Side-chain substitutions in a minibinder against an archaeal metal-dependent transcriptional regulator

A phenylalanine near the end of a target helix was the landmark of the binding site, lying beside a leucine-rich patch with a rim of polar and charged residues. The target was a metal-dependent transcriptional regulator from an Archaeoglobales archaeon, and the starting design was a 74-residue minibinder. All structures and effects described here came from computational prediction, and none was measured.

Target sequence: MREVYIRLAYKALKEGIEIVGPSYFSNKLGVSKPTAQEALIKLAEKNYGDYIPKKGFKLNREGIEKAKEITMKHRLMECLFYELGMSPEVACQEATRLEEHVSTELVTQLRLFFGDRKLCPCGNKIEEEFEDLEVEELEEGL

Starting binder sequence: QLAFSSDDALVQVIIAFLNADFDELIRYLSKLPERTANALFRSLRRLYASRYGGSDGFISDEEFRRRANELRAQ

The predicted pose of the binder on its target:
């Protein structure tokens, strides 16, 4: 669950929202605002960003790099589950459920079995998703 | 090569697959409903074959079914 917060913060950043309050996450995840706030404060304690009182959470450079890693892990898991016969929706749900229980090292080994496969359950190919991550001018603006 | 410690059968199947540990693969697949386990096994065998240019290093469908049936009978 905690990894989903940094993934969503990064998605918001890519959409131009630099500071993301607890209500954004409570709406997206169906959790209480205090629960979302505690999770964002924990991300700040880990030096992935800053929690700005009364405004919300802002990713820093270390947080963006971590979010890219977690997003790649999530996408590769979705692609594996899709190849295993799950619908795109179920593949996304299973990837979200398991992402905190699966190490980056395990996912890196999974990537070797996919090579340069171009299918992604969320309608994006893995290659296209990586290209989106690489053209993030927001990294240079931070 | 370490995943998190997890009781989730799907995670353990993935770990066993990546480690080429067919004993563990069959054990965890046998904990899933038979239809699901058979479909998942075939998909993993195809993925292996795609990666290595064939399935000679992977357990056969017949051997998997035989061993899975033995475990389910216990």
């Amino acid at each position: 669950m905690r990894e989903v917060y940094i993934r969503l913060a990064y998605k918001a950043l890519k959409e131009g929202i630099e500071i993301v309050g607890p209500s954004y996450f409570s709406n997206k995840l169906g959790v209480s605002k205090p629960t979302a706030q505690e999770a964002l404060i924990k991300l700040a304690e880990k030096n992935y960003g800053d929690y700005i009182p009364k405004k919300g959470f802002k990713l820093n450079r270390e947080g963006i790099e971590k979010a890219k890693e977690i997003t790649m892990k999530h996408r590769l898991m979705e692609c594996l589950f899709y190849e295993l016969g799950m619908s795109p929706e179920v593949a996304c749900q299973e990837a979200t459920r398991l992402e905190e229980h699966v190490s980056t090292e395990l996912v890196t080994q999974l990537r070797l079995f996919f090579g340069d496969r171009k299918l992604c359950p969320c309608g994006n190919k893995i290659e296209e998703e990586f290209e989106d991550l690489e053209v993030e001018e927001l990294e240079e603006g931070l | 090569q370490l995943a998190f410690s997890s009781d989730d059968a799907l995670v353990q199947v993935i770990i066993a697959f990546l480690n080429a540990d067919f004993d563990e693969l069959i054990r965890y697949l046998s904990k899933l409903p038979e239809r699901t386990a058979n479909a998942l096994f075939r998909s993993l065998r195809r993925l292996y074959a795609s990666r290595y240019g064939g399935s000679d290093g992977f357990i056969s469908d017949e051997e998997f079914r035989r061993r899975a049936n033995e475990l389910r009978a216990q």

Helix 1 of the binder lay across target L80, F81, L98, L106 and L110, while helix 3 covered target L84. Both helices met the landmark phenylalanine, F113. Every substitution below was made in the binder, and each candidate was built from and compared with the best design so far.

(1) L47D replaced a helix 3 leucine that rested on target F113. The modelled interaction became much weaker, and the binder could not be placed reliably. A charged carboxylate was probably costly to bury against the aromatic ring.

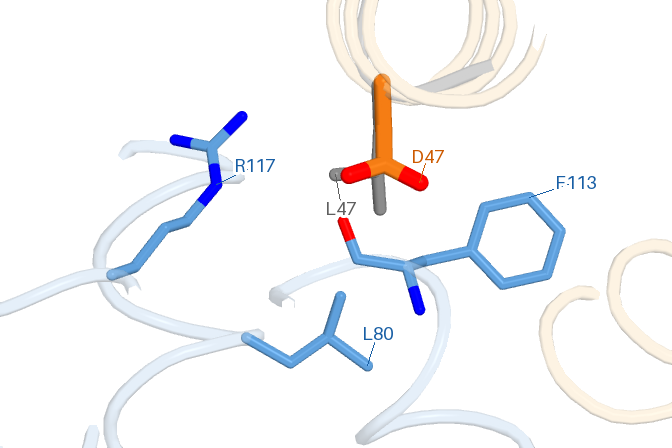
L47D, with the old side chain in gray, the new one in orange and target L80, F113 and R117 in blue. In every panel, a dashed line is a polar contact in that particular model; a bond that most other predictions lack is treated as absent in the text.

(2) L10N put asparagine in place of a helix 1 leucine that touched target F81. This greatly weakened the modelled interaction and left no dependable binding geometry. In this arrangement, a small polar amide likely could not replace the leucine's hydrophobic contact.

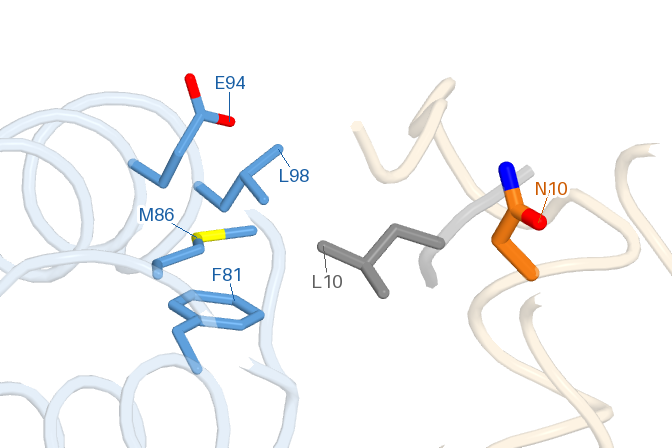
L10N beside target F81, M86, E94 and L98.

(3) L2F enlarged a residue in the N-terminal loop that had no consistent target contact. The modelled interaction grew stronger, and this candidate became the best design so far. F2 found no lasting partner either, although binder F4 traded its contact with target H101 for one with L106. The benefit may have come indirectly, through the placement of the loop.

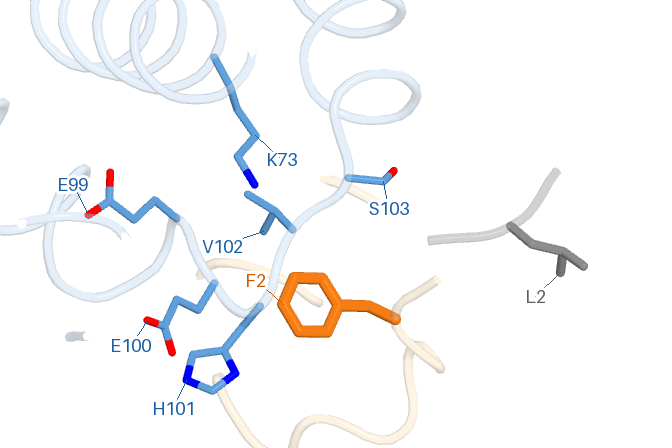
L2F with target K73 and the stretch from E99 to S103.

(4) F2L and A3H changed loop residues without steady contacts, while I15R replaced a helix 1 isoleucine lying against target L106. The modelled interaction was essentially unchanged, and the substitutions were not kept. The binder shifted, with L2 grazing target M86 and R15 grazing S103 and L106. Binder L47 gained contact with target E83, while F4 left target L106 and I14 left target L110, so gains and losses may have cancelled.

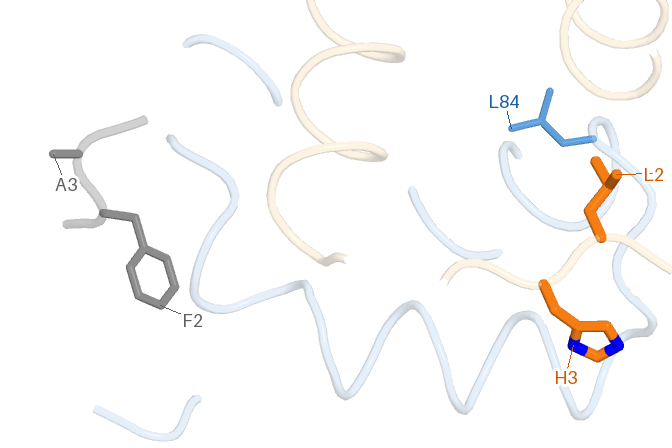
F2L and A3H with target L84.

(5) L47M exchanged the leucine, now in contact with target F113 and F114, for methionine. A much weaker modelled interaction resulted, with no trustworthy pose. Because methionine is also nonpolar, the result suggested that this position depended on shape as well as hydrophobicity.

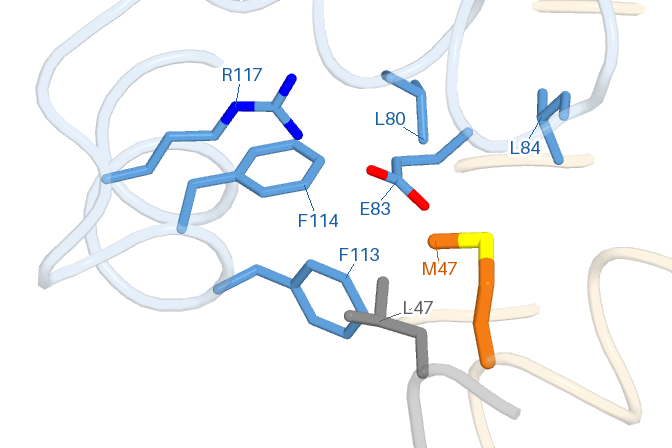
L47M among target L80, E83, L84, F113, F114 and R117.

(6) L47I replaced the same leucine against target F113 and F114 with its isomer. The modelled interaction weakened sharply, and the binder's placement became uncertain. Isoleucine branches closer to the backbone and presumably could not fill the space in the same way.

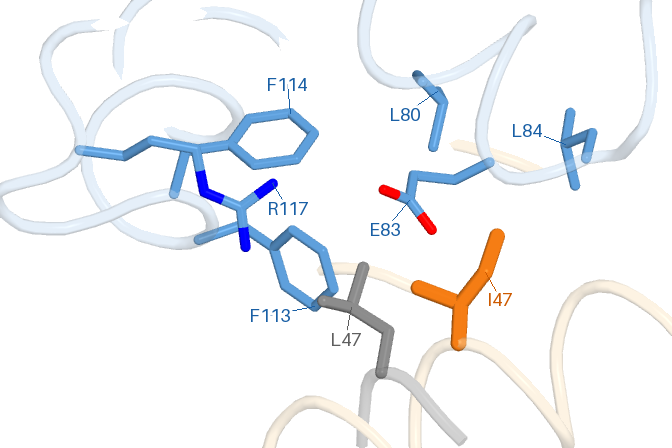
L47I among target L80, E83, L84, F113, F114 and R117.

(7) L10P introduced proline where leucine had contacted target F81 and L98. The candidate had a far weaker modelled interaction and no reliable pose. Proline lacks a backbone amide hydrogen, so it may have distorted helix 1 as well as removing the leucine's packing.

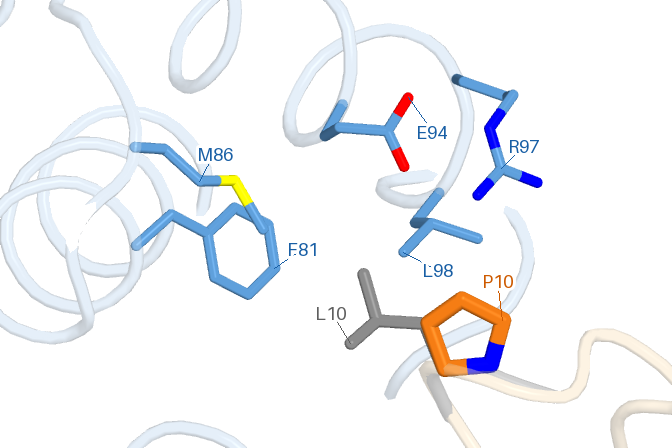
L10P near target F81, M86, E94, R97 and L98.

(8) F2A, L10Q and L18I were made together. F2 had no regular partner, L10 touched target F81 and L98, and L18 in helix 1 touched target Q109, L110 and F113. The modelled interaction was greatly weakened, and no clear binding arrangement emerged. A polar amide at position 10 recalled L10N, but the loss could not be assigned to any one substitution.

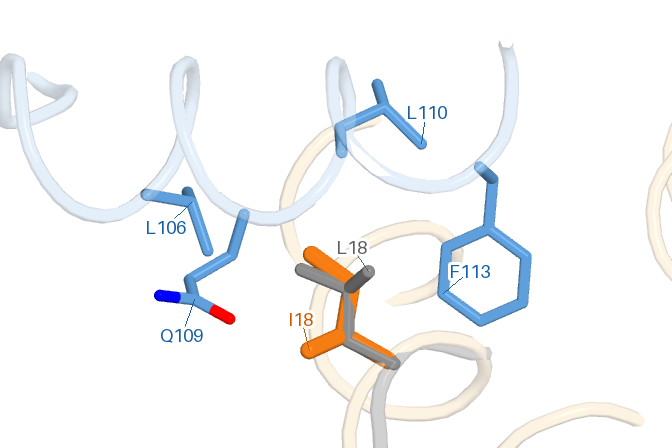
L18I beside target L106, Q109, L110 and F113.

(9) A3H and D7P altered the loop and the beginning of helix 1, where neither original residue held on to the target. The strength of the modelled interaction stayed about level, so the L2F design remained the best so far. P7 reached target L98 and binder L47 reached E83, but I14 lost target L110 and Y52 lost F113, possibly offsetting those gains.

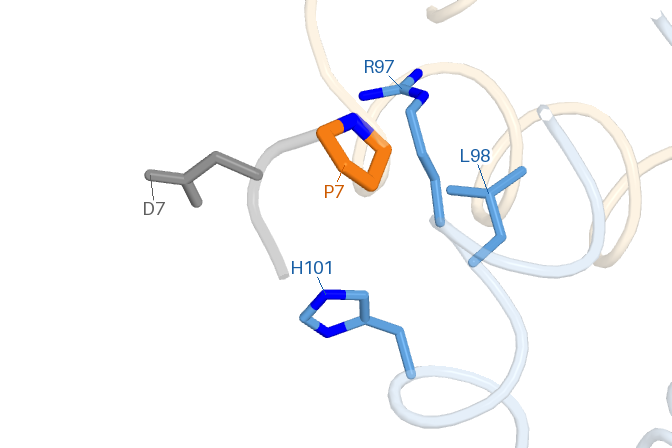
D7P with target R97, L98 and H101.

(10) D7P was paired with I15R, replacing an aspartate with no stable contact and the isoleucine on target L106. The modelled interaction became much stronger, and both substitutions were carried forward. In a shifted pose, P7 nestled against target R97, L98 and H101, while R15 brushed S103, L106 and Q109. Binder F2 now reached target L84 and M86, and V11 reached H101. In exchange, binder F4 left target L106, and D8 lost both its contact with L98 and its salt bridge to R97. Proline is readily accommodated at the start of a helix, and its ring probably supplied a rigid packing surface, although neither substitution was tested alone.

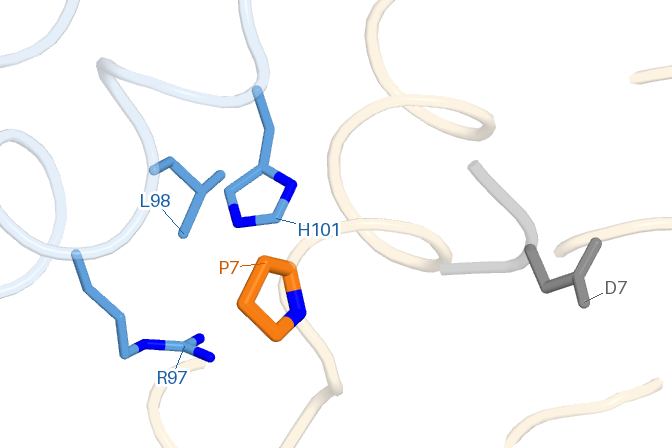
D7P beside target R97, L98 and H101.

(11) A3H by itself replaced the loop alanine, which still lacked a steady contact. The modelled interaction got weaker. H3 found no partner, while binder P7 lost target R97 and V11 lost L98 and H101. The larger side chain may have disturbed the seating of helix 1, though the contacts did not show how. A similar cost could have masked gains in candidates 4 and 9.

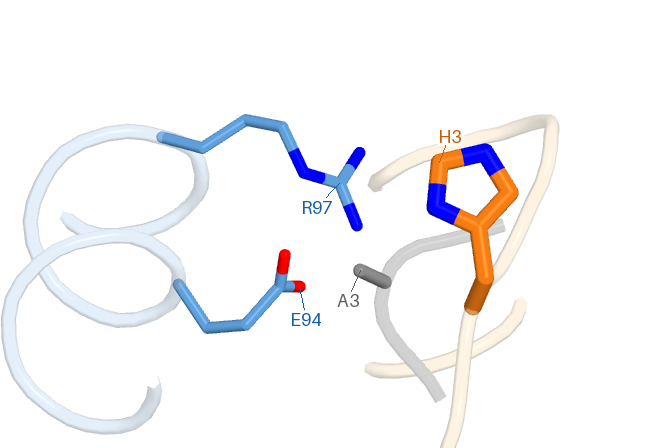
A3H with target E94 and R97.

(12) D8N removed the charge from a helix 1 aspartate that was hydrogen-bonded to target H101. A large drop in modelled interaction strength followed. N8 only skimmed H101, binder P7 lost target R97, and V11 lost L98 and H101. The carboxylate was probably a better partner for the histidine than the neutral amide.

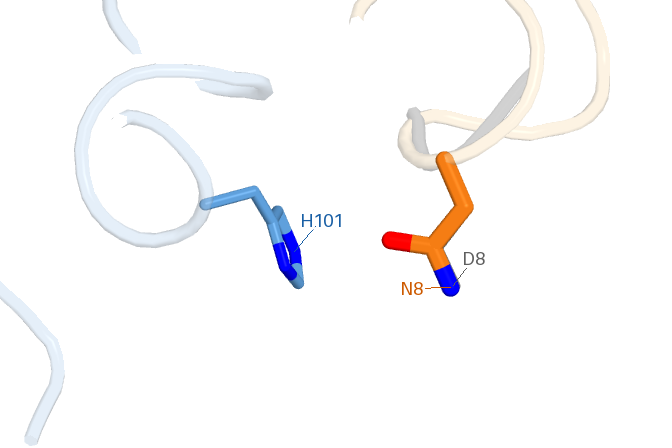
D8N beside target H101.

(13) F2Y, A3L and I14T changed the phenylalanine on target L84 and M86, the unengaged alanine next to it, and a helix 1 isoleucine on target L80 and F81. Together they made the modelled interaction far weaker. Y2 moved to target E94, L3 took over M86, and T14 touched L80 and L106 but not F81. Binder P7 and V11 also lost contacts. Reduced hydrophobic coverage was a plausible cause, although the individual effects were not separated.

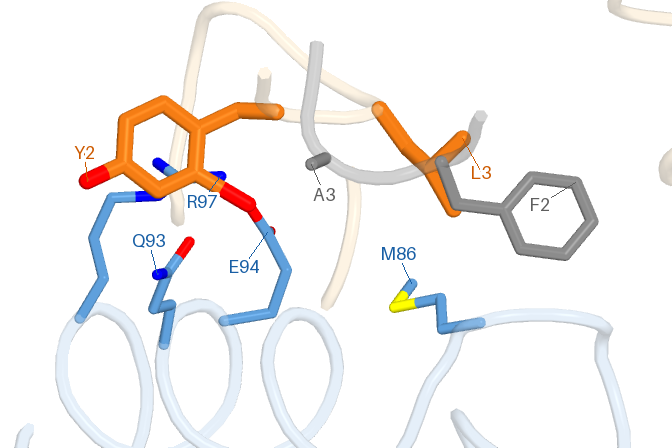
F2Y and A3L near target M86, Q93, E94 and R97.

(14) N19D placed a charge on a helix 1 residue that was hydrogen-bonded to target Q109. The modelled interaction turned much weaker. D19 kept only a marginal contact with Q109, and binder P7 and V11 lost the same contacts as with D8N. Aspartate lacks the amide's hydrogen-bond donor and may also have been repelled by target E105.

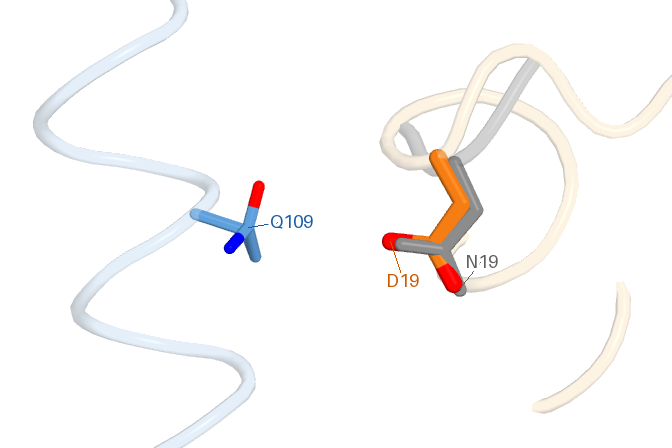
N19D beside target Q109.

(15) F2L and A3H replaced the phenylalanine on target L84 and M86 and the alanine without a partner. The modelled interaction weakened greatly. L2 still touched both target residues and H3 remained unengaged, while binder P7 and V11 lost the same contacts as with A3H alone. The larger penalty here suggested that leucine was a poorer fit than the broad aromatic ring.

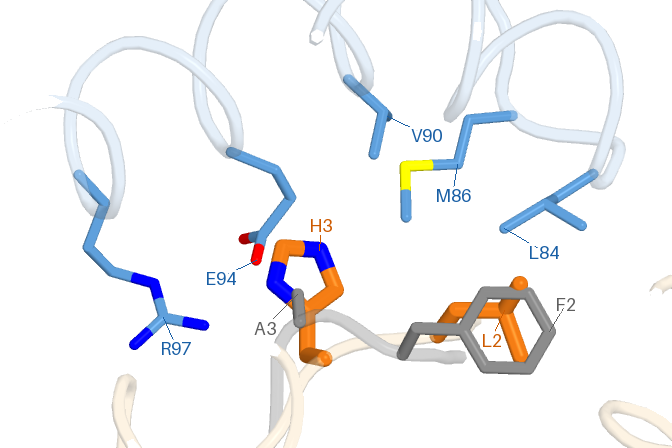
F2L and A3H near target L84, M86, V90, E94 and R97.

(16) D8E, L10T and N19H all lay in helix 1, where D8 was hydrogen-bonded to target H101, L10 contacted F81 and L98, and N19 was hydrogen-bonded to Q109. The modelled interaction strengthened, making this the best design so far. E8 only grazed H101, but T10 kept L98 and formed a hydrogen bond to target R97, and H19 rested on Q109 while hydrogen-bonding to target E105. Binder V11 lost target L98, and S43 drew back from L84. The new bonds to the charged rim may have outweighed the lost packing, though no substitution was isolated. Threonine offered both a methyl and a hydroxyl group, unlike the amides tried at position 10 before the pose shifted.

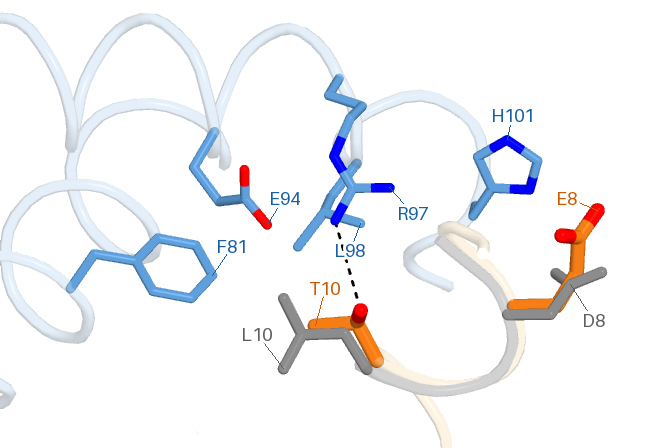
L10T and D8E with target F81, E94, R97, L98 and H101.

(17) V11E, L18I and H19Q replaced the valine on target H101, the leucine against L106, Q109, L110 and F113, and the histidine spanning E105 and Q109. The result was a much weaker modelled interaction. E11 hydrogen-bonded to target S103 and touched L106, but I18 no longer reached L106 and Q19 had no lasting contact. Binder T10 touched target F81 and lost its bond to R97. The lost rim bonds and reduced packing may both have contributed.

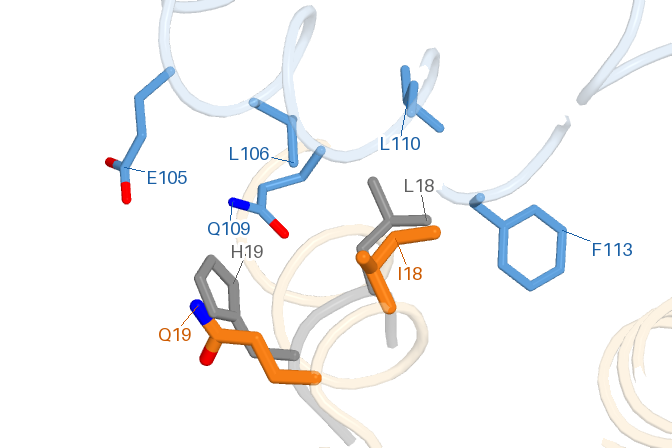
L18I and H19Q near target E105, L106, Q109, L110 and F113.

(18) Q1N, E8D and S43V changed residues with only glancing contacts: the terminal Q1 with target G85 and M86, E8 with H101, and S43 in helix 3 with L84. The modelled interaction came out weaker. N1 had no steady contact, whereas D8 regained the hydrogen bond to H101 and V43 settled against L84. These mostly favorable-looking contacts did not explain the decline.

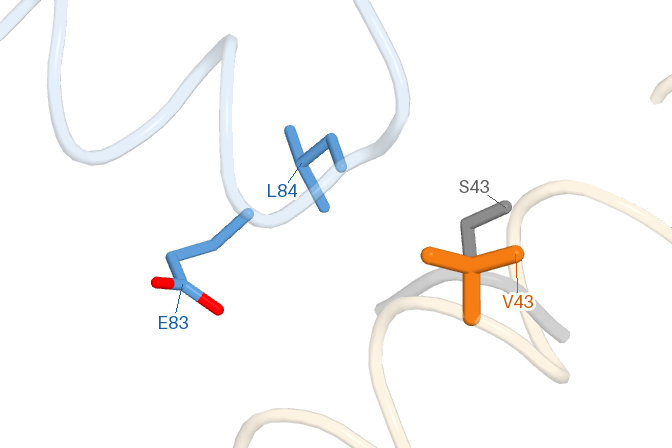
S43V beside target E83 and L84.

(19) S6T and L47Y replaced a loop serine that brushed target R97 and the leucine against E83, L84 and F113. The modelled interaction was far weaker. T6 still brushed R97, and Y47 kept the leucine's partners and added a hydrogen bond to E83. However, binder P7 lost target L98, and R15 and L18 both lost target L106. The bulky tyrosine may have levered helix 1 away, although a contribution from S6T was not excluded.

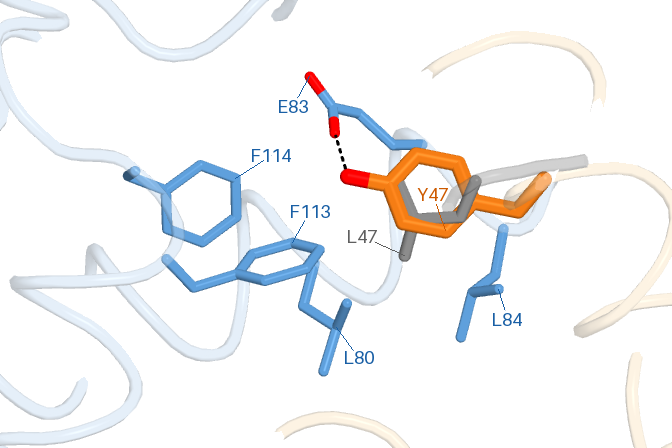
L47Y among target L80, E83, L84, F113 and F114.

The best design overall was candidate 16, carrying L2F, D7P, D8E, L10T, I15R and N19H. Its modelled interaction was much stronger than that of the starting design. The confidently predicted interface also included a salt bridge from binder R15 to target E105 and a backbone hydrogen bond between binder S5 and target R97.

Final binder sequence: QFAFSSPEATVQVIRAFLHADFDELIRYLSKLPERTANALFRSLRRLYASRYGGSDGFISDEEFRRRANELRAQ

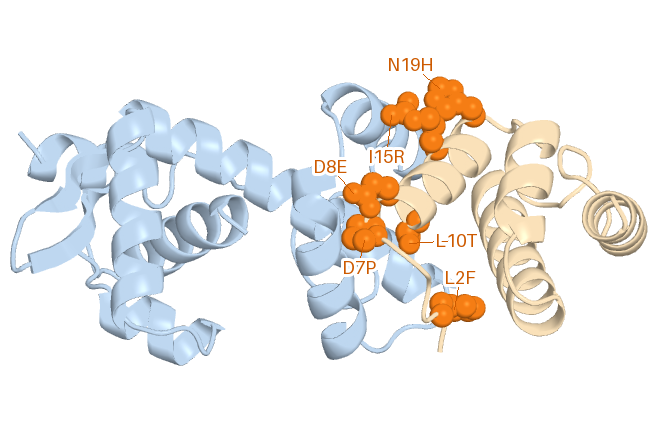
The final complex, with the target in pale blue, the binder in pale orange and side chains that differ from the start as orange spheres.

The predictions favored a closely fitted hydrophobic center: binder I14 on target L80 and F81, L18 on L106 and L110, L44 and L47 on L84, and F17, L18, L47, R51 and Y52 around target F113. At the edges, they favored phenylalanine at binder position 2 for target L84 and M86, proline at 7 for R97, L98 and H101, and an acidic residue at 8 and valine at 11 near H101. The best combination also placed threonine at 10 toward target R97 and L98, with arginine at 15 and histidine at 19 toward E105. The predictions argued against histidine at 3, asparagine at 8, an amide or proline at 10, aspartate at 19, and every tested replacement of leucine at 47, even similar nonpolar ones.